Fitting a nanobody to a YlxR domain-containing protein

How does a protein get a grip on a largely helical surface where small, nonpolar side chains lie beside charged ones? It has to displace water from the nonpolar parts without leaving a buried charge unpaired. That was the problem posed by this target, a YlxR domain-containing protein from Microlunatus.

The target sequence was: MTEPAPVGGPGGPVRTCVGCRRRDAQDRLLRVVAEGTGVRVDPRRRAPGRGAYVHPDPACVALAVRKRAFGRTLRAPVDAAGAGESLLAHLGTNPSGTALGPGAGSG

The starting nanobody was: EVQLVESGGGLVQTGGSLRLSCTASGSDTNFIYMGWYRQVPGTQYELVAGISRRGVTFYEDSVKGRFTISRDNAKNTLYLQMNSLKPEDTGMYYCAGISLSSWDLSWGQGTQVTVSS

The two are predicted to dock like this:
């Protein structure tokens, strides 16, 4: 029998989605960080620096692009459409949220 | 201006099937992404399934294996085949599209799906 690591604070941190502006548990959101003029998904939440949180939902990504929220929140010169495209591509390869890496379904 | 019009909703018994359609019309029907969202009574809307311009699909975990999203670009129509329906699939289903050029998010008016026990 394998015990998991000790339970961290139940209820975890609450973050605001930069797209829809609703608050949600951190584990229901993607953390992204600036990378050049784009963004990179930080699935383990270990990347240093300022992060932005967005639901793994194309509607929330679109709202964030329209509002230019990534650049504002990350305080970086983010290409909003490019960030949106890279996030949509990420969602297409990690649809379940079980693991954010390449998963089953390779065809 | 873009219009999205859903159809195909209705009342169906548990285990039944429905096929939803969403037809896009207007000045810009070139979408980088289209998807189906639902609002279950008493809850926020949720993504059900989506499909990119390149044909890559997304599914919520609870519908995988039961629902299939597809798109006919020649007809500007998005489909959702829903099989093995359950009462918890009951809700208002909305079509959404994200414009490739403007990133505007467009929503349809919704079609009701009701799954009885």
């Amino acid at each position: 029998m394998t015990e998991p690591a000790p339970v961290g604070g139940p209820g975890g941190p609450v973050r605001t989605c930069v797209g829809c502006r609703r608050r949600d548990a951190q584990d229901r959101l993607l953390r992204v960080v600036a990378e050049g003029t784009g963004v990179r998904v930080d699935p383990r939440r270990r990347a240093p620096g300022r992060g932005a949180y967005v639901h793994p939902d194309p509607a929330c990504v679109a709202l964030a692009v329209r509002k230019r929220a990534f650049g504002r929140t990350l305080r970086a010169p983010v290409d909003a459409a490019g960030a949106g495209e890279s996030l949509l591509a990420h969602l297409g390869t990690n649809p379940s949220g079980t693991a954010l890496g390449p998963g089953a379904g390779s065809g | 201006e873009v219009q999205l019009v859903e159809s195909g909703g209705g009342l169906v018994q548990t285990g039944g099937s429905l096929r939803l359609s969403c037809t896009a019309s207007g000045s810009d029907t070139n979408f980088i992404y289209m998807g189906w969202y639902r609002q279950v009574p008493g809850t926020q809307y949720e993504l059900v399934a989506g499909i990119s311009r390149r044909g890559v699909t997304f599914y919520e975990d609870s519908v995988k294996g039961r629902f299939t999203i597809s798109r006919d670009n020649a007809k500007n129509t998005l489909y959702l085949q829903m099989n093995s329906l359950k009462p918890e699939d009951t809700g208002m289903y909305y079509c959404a599209g994200i414009s490739l050029s403007s990133w505007d998010l467009s929503w349809g008016q919704g079609t009701q799906v009701t799954v009885s026990s």

All structures and changes in binding were computed, and none was checked by experiment. Residues are numbered sequentially along each chain, without an antibody numbering scheme. Each variant was made from the best design so far, which I will call the working design.

The first variant put valine in place of Trp103, in the binder's CDR3 loop. The tryptophan lay against the target's Ala62, Val65, Arg66, Ala81, Gly84, Glu85 and Leu88. Predicted affinity was far lower, and the mutation was dropped. No reliable bound arrangement emerged, probably because valine could not cover the surface spanned by the broad indole ring.

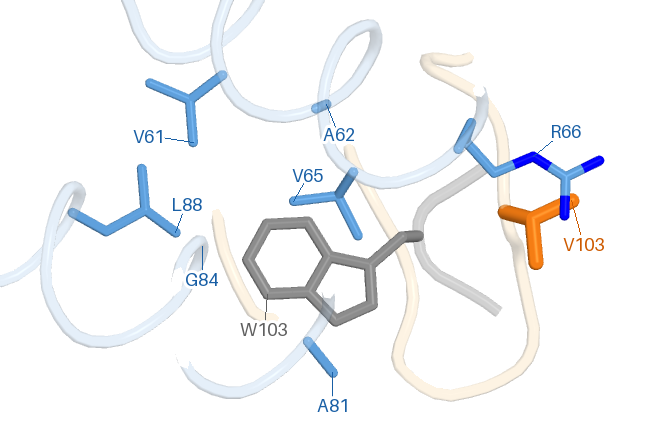
Valine (orange, new) in place of Trp103 (gray, old), overlaid on the earlier pose, with target residues in blue, including Ala62, Val65 and Leu88. In every panel, a dashed line is a polar contact in that particular model; the discussion ignores those that don't recur across predictions.

Next came tyrosine in place of Thr57 in CDR2, with methionine in place of Leu105 in CDR3. The threonine only grazed target Gly92, while the leucine rested on target Ala59. The pair was predicted to improve binding, and both entered the working design. Each new residue kept its predecessor's contact, so the contacts did not explain the gain.

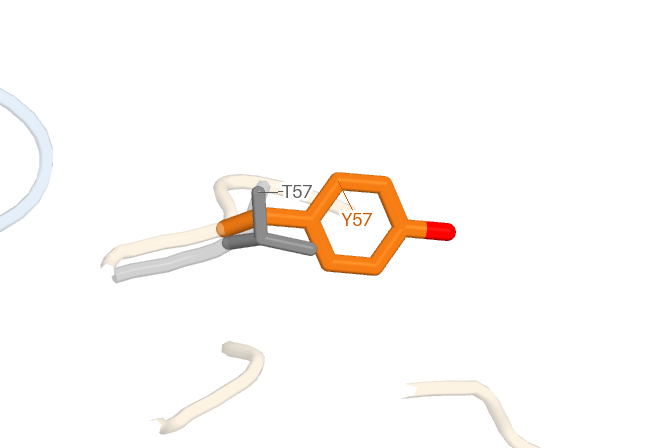
Tyrosine in place of Thr57, with the old binder overlaid on the new pose and no target residue near enough to draw.

The third variant combined tyrosine in place of Phe58 with tryptophan in place of Met105. The phenylalanine, in CDR2, touched target Leu91 and Pro95, and the methionine touched target Ala59. This was expected to reduce affinity greatly, and neither mutation was kept. Tyr58 left Leu91 for the target's Pro95, Ser96 and Gly97, while Trp105 met target Ala59 and Gly105. Either the lost leucine contact or the added bulk could have been responsible.

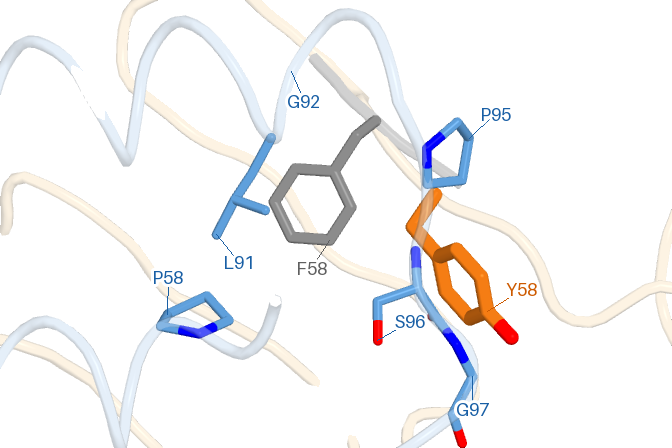
Tyrosine in place of Phe58, near target Leu91, Pro95, Ser96 and Gly97.

Threonine then went back in place of Tyr57, which brushed target Gly92. Predicted affinity was about the same, and the working design retained tyrosine. Threonine made the same marginal contact, although the binder shifted and its Arg53 lost a salt bridge to target Glu85. This suggested that Met105 had supplied most of the earlier gain.

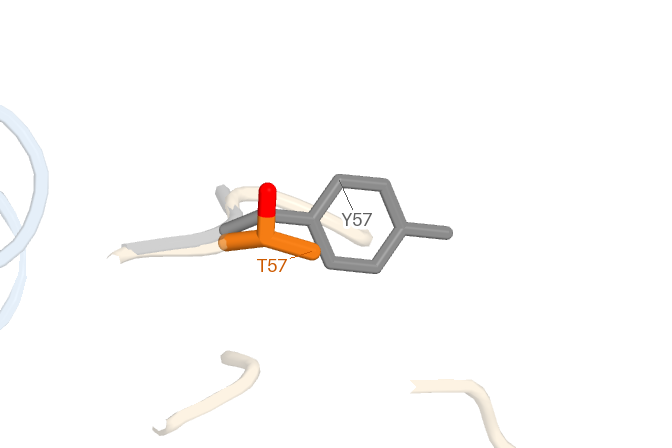
Threonine in place of Tyr57, with the old binder overlaid on the new pose and no target residue in range.

Another variant had isoleucine in place of Phe58, whose ring lay on target Leu91 and Pro95. Predicted affinity was higher, and isoleucine was carried forward. It held on to Leu91 alone. The binder's framework Tyr37 gained a hydrogen bond to the backbone of target Ala59, while its Arg53 lost the bridge to target Glu85. An aliphatic side chain may have let the surfaces settle together better than a rigid ring did.

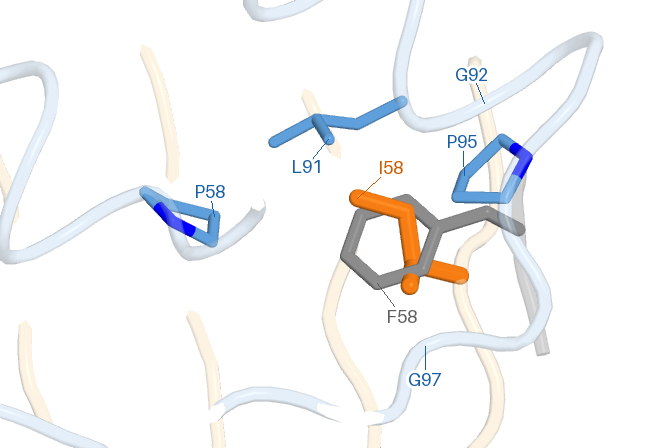
Isoleucine in place of Phe58, near target Pro58, Leu91 and Pro95.

Phenylalanine in place of Tyr33 was then paired with arginine in place of Met105. The tyrosine, in CDR1, contacted target Pro58 and Leu88, and the methionine sat on target Ala59. The combination was predicted to impair binding severely and was set aside. Phe33 kept the tyrosine's contacts, and Arg105 extended over target Ala59, Ala62 and Leu63. Binder Leu47 gained contact with target Pro58, while binder Ile32 lost target Leu88. A charge on that nonpolar patch was a plausible cost, though this variant could not separate the mutations.

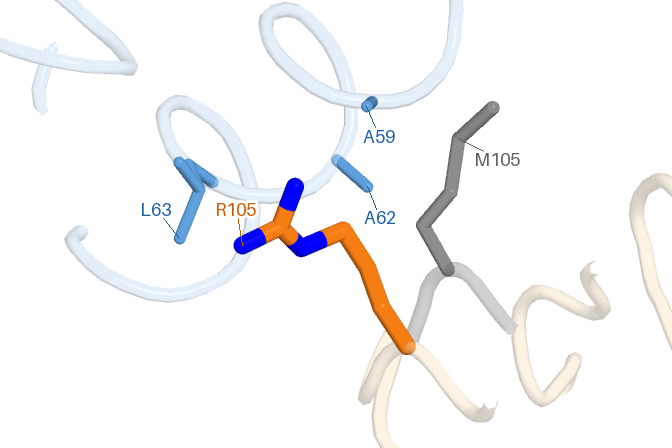
Arginine in place of Met105, beside target Ala59, Ala62 and Leu63.

The next variant carried valine in place of Ile32 in CDR1 and threonine in place of Ser52 in CDR2. The isoleucine touched target Glu85 and Leu88, whereas the serine had no lasting contact. Together they were expected to enhance affinity, and both were adopted. In a shifted pose, Val32 kept the same partners and Thr52 just reached Leu88. Binder Leu47 met target Pro58, and binder Arg53 regained its bridge to Glu85. The gain may have come from this reseating, but neither mutation could be credited alone.

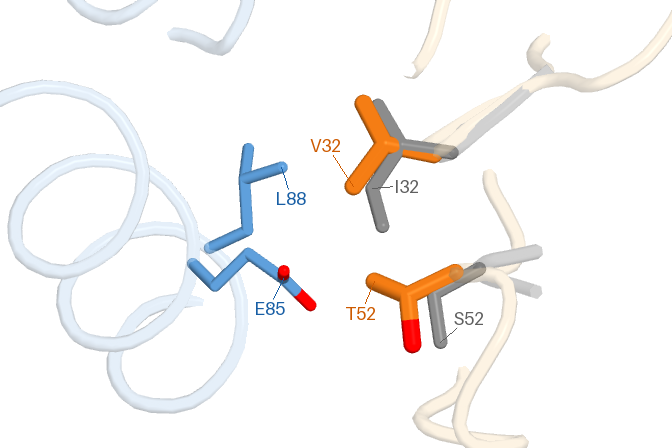
Valine in place of Ile32 and threonine in place of Ser52, with target Glu85 and Leu88.

Proline was then tried in place of Trp103, which covered target Ala62, Val65, Ala81, Gly84, Glu85 and Leu88 and made a backbone hydrogen bond to target Arg66. Predicted affinity was much lower, so tryptophan stayed. The variant could not be placed on the target with confidence. Losing the large ring was the likely cause, perhaps compounded by proline's restriction of the loop backbone.

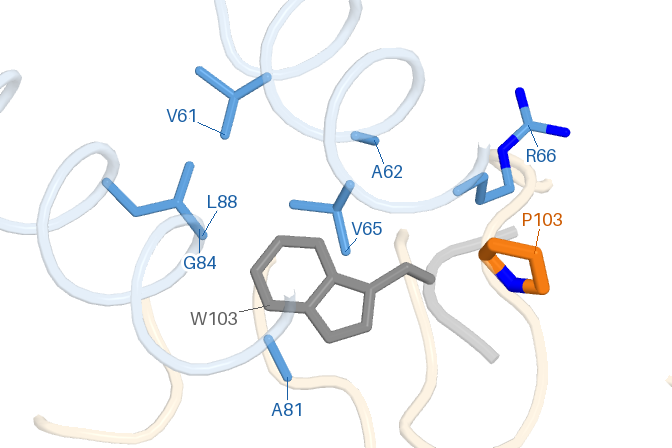
Proline in place of Trp103, overlaid on the earlier pose, near target Ala62, Val65, Arg66 and Leu88.

Phenylalanine in place of Tyr33 now came by itself, at a stage when the tyrosine rested on target Pro58. It was predicted to improve binding and joined the working design. The ring stayed on Pro58, and a shift brought binder Thr52 properly against target Leu88. Shedding the hydroxyl probably suited these nonpolar surroundings. The result also pointed to Arg105 as the problem in the earlier pair, although the background had since changed.

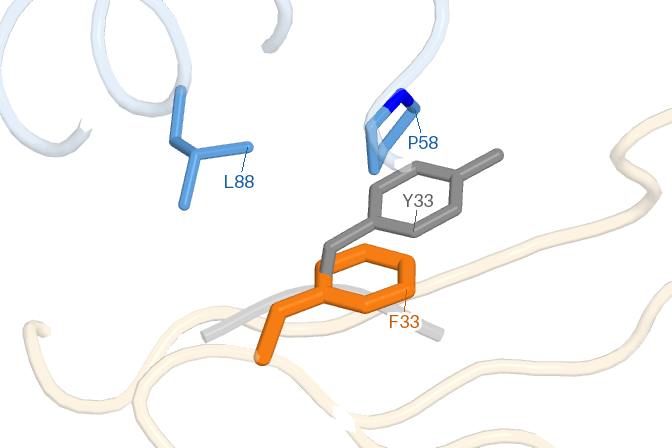
Phenylalanine in place of Tyr33, with target Pro58 and Leu88.

Then came asparagine in place of Tyr57, which still only skimmed target Gly92. Predicted binding was essentially unchanged, and tyrosine remained. Asparagine touched Gly92 just as lightly, so this position seemed too peripheral for its chemistry to matter much.

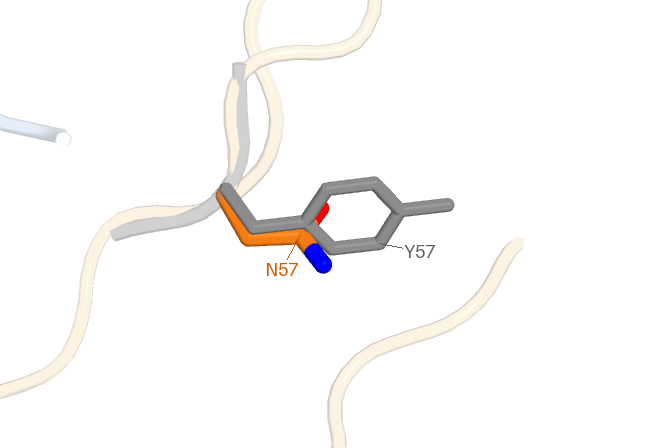
Asparagine in place of Tyr57, with no target residue close enough to show.

A further variant placed two mutations in CDR2, serine in place of Thr52 and tyrosine in place of Arg54. The threonine leaned on target Leu88, and the arginine formed a salt bridge with target Glu85. The pair was expected to reduce affinity and was not retained. Ser52 had no stable contact, while Tyr54 lay against Glu85 and hydrogen-bonded to it. The binder moved, and its Val32 and Arg53 both lost Glu85. A neutral hydrogen bond may have been a poor substitute for charge pairing, though the missing threonine methyl could also have mattered.

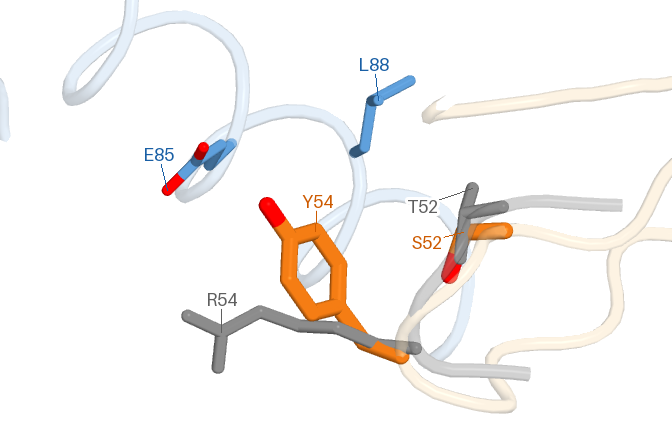
Tyrosine in place of Arg54 and serine in place of Thr52, with target Glu85 and Leu88.

Methionine in place of Arg54 was next combined with tyrosine in place of Ile98. The arginine paired with target Glu85, and the isoleucine, in CDR3, sat against target Pro58 and Ala62. Predicted affinity was far lower, and both were discarded. With no dependable pose, there were no new contacts to inspect. The cause might have been the lost charge, crowding by the tyrosine, or both.

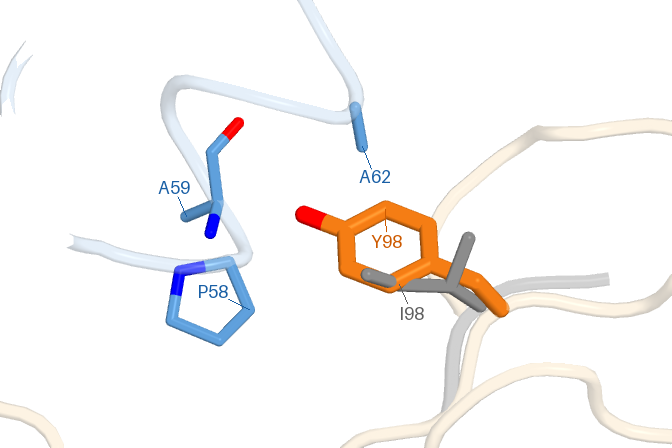
Tyrosine in place of Ile98, overlaid on the earlier pose, near target Pro58, Ala59 and Ala62.

The following variant had threonine in place of Ile58, which rested on target Leu91. This was predicted to impair binding, and isoleucine stayed. Threonine hydrogen-bonded to the backbone of Leu91, but the pose shifted. The binder's Tyr37, Arg54 and Val56 lost their respective links to target Ala59, Glu85 and Ala89. The new polar bond apparently did not repay the loss of nonpolar packing and of those other interactions.

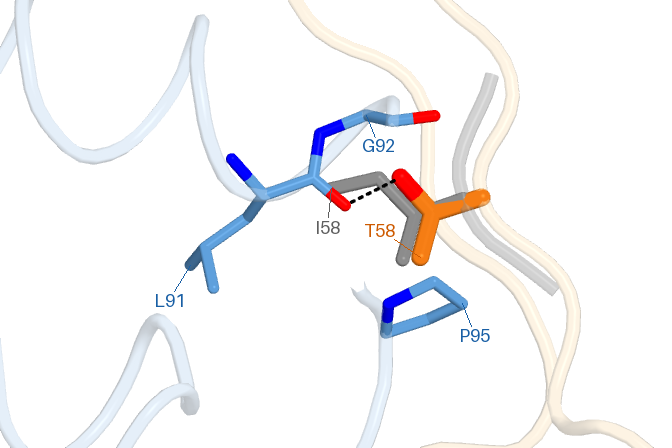
Threonine in place of Ile58, with the old binder overlaid on the new pose, near target Leu91, Gly92 and Pro95.

Methionine was also tried in place of Ile58, again changing the partner of target Leu91. Predicted affinity held roughly level, and the working design stood. Methionine reached target Pro58, Leu88 and Leu91. As the pose adjusted, binder Val56 gained target Gly92 and binder Thr52 lost Leu88. Another aliphatic residue seemed acceptable here, but its wider reach brought no clear advantage.

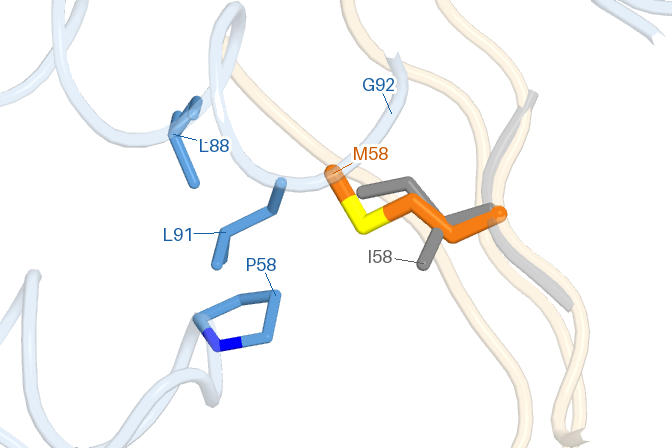
Methionine in place of Ile58, with the old binder overlaid on the new pose, near target Pro58, Leu88 and Leu91.

Leucine then went in place of Trp103, whose ring still spanned target Ala62, Val65, Ala81, Gly84, Glu85 and Leu88. The mutation was expected to reduce affinity sharply and was left behind. No trustworthy complex was obtained. Being hydrophobic was apparently insufficient without the size and flat shape of the indole.

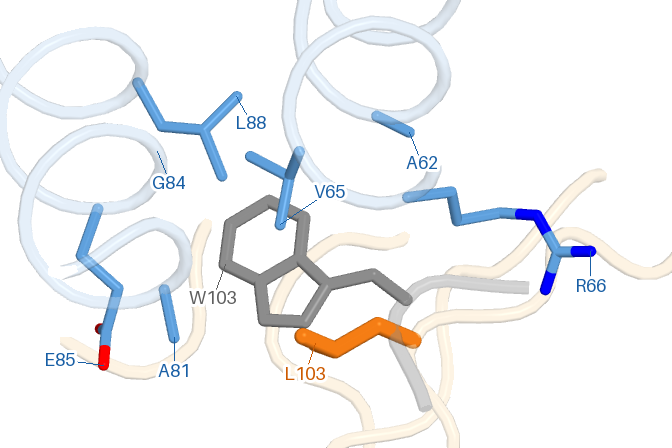
Leucine in place of Trp103, overlaid on the earlier pose, near target Ala62, Val65, Gly84 and Leu88.

Serine was put in place of Ile58, the residue lying against target Leu91. Predicted affinity was lower, so isoleucine was retained. Serine contacted target Pro95 instead, and binder Tyr57 settled onto target Pro58, Leu91 and Gly92. Meanwhile the binder's Tyr37, Thr52 and Arg54 lost their respective links to target Ala59, Leu88 and Glu85. As with threonine, a small polar residue seemed unable to support the surrounding interface.

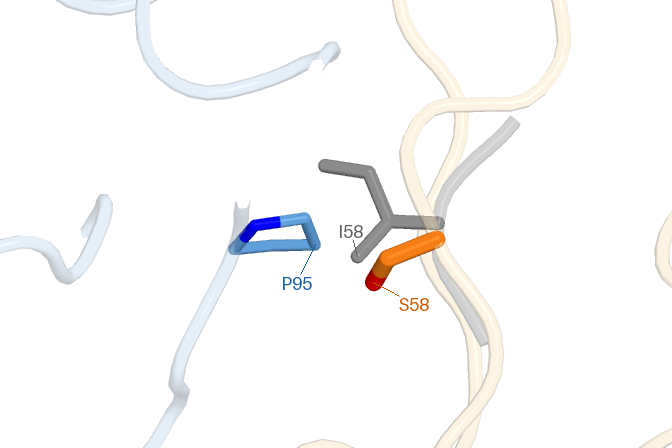
Serine in place of Ile58, with target Pro95.

The best design overall was therefore the one reached when Phe33 was introduced alone. It differed from the start by Val32, Phe33, Thr52, Tyr57, Ile58 and Met105. Its predicted affinity was far higher than that of the starting nanobody, and its interface was modelled with confidence.

Its sequence was: EVQLVESGGGLVQTGGSLRLSCTASGSDTNFVFMGWYRQVPGTQYELVAGITRRGVYIYEDSVKGRFTISRDNAKNTLYLQMNSLKPEDTGMYYCAGISLSSWDMSWGQGTQVTVSS

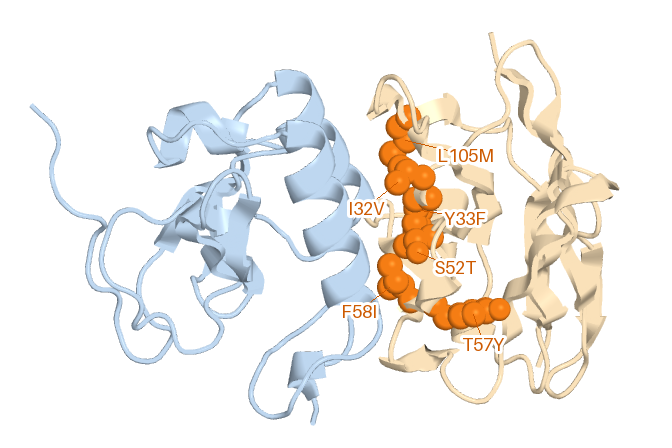
The whole final complex, with the target in pale blue, the binder in pale orange and the side chains that differ from the start as orange spheres.

So what did this target want from a binder? Above all, the predictions favored tryptophan at binder position 103, spread across the helical surface around target Ala62, Val65, Gly84 and Leu88. They favored a sizeable aliphatic residue, isoleucine or methionine, at binder position 58 against target Leu91. They also preferred phenylalanine at position 33 against target Pro58 and, by inference, methionine at position 105 against target Ala59. The binder's Val32 and Thr52 were favored as a pair beside target Leu88, whereas its position 57 accepted threonine, tyrosine or asparagine about equally.

Around that nonpolar core, the best model gave the target's charges partners. Binder Arg53 and Arg54 paired with target Glu85, binder Asp104 paired with target Arg66, and binder Tyr37 hydrogen-bonded to target Asp57, though none of these was mutated alone.

The predictions argued against smaller side chains at binder position 103 and small polar ones at position 58. With less certainty, because these mutations came in pairs, they also disfavored arginine or tryptophan at 105, tyrosine at 58 or 98, and removing the charge at 54. Overall, they favored modest changes in nonpolar shape that preserved the central tryptophan and the polar partnerships around it.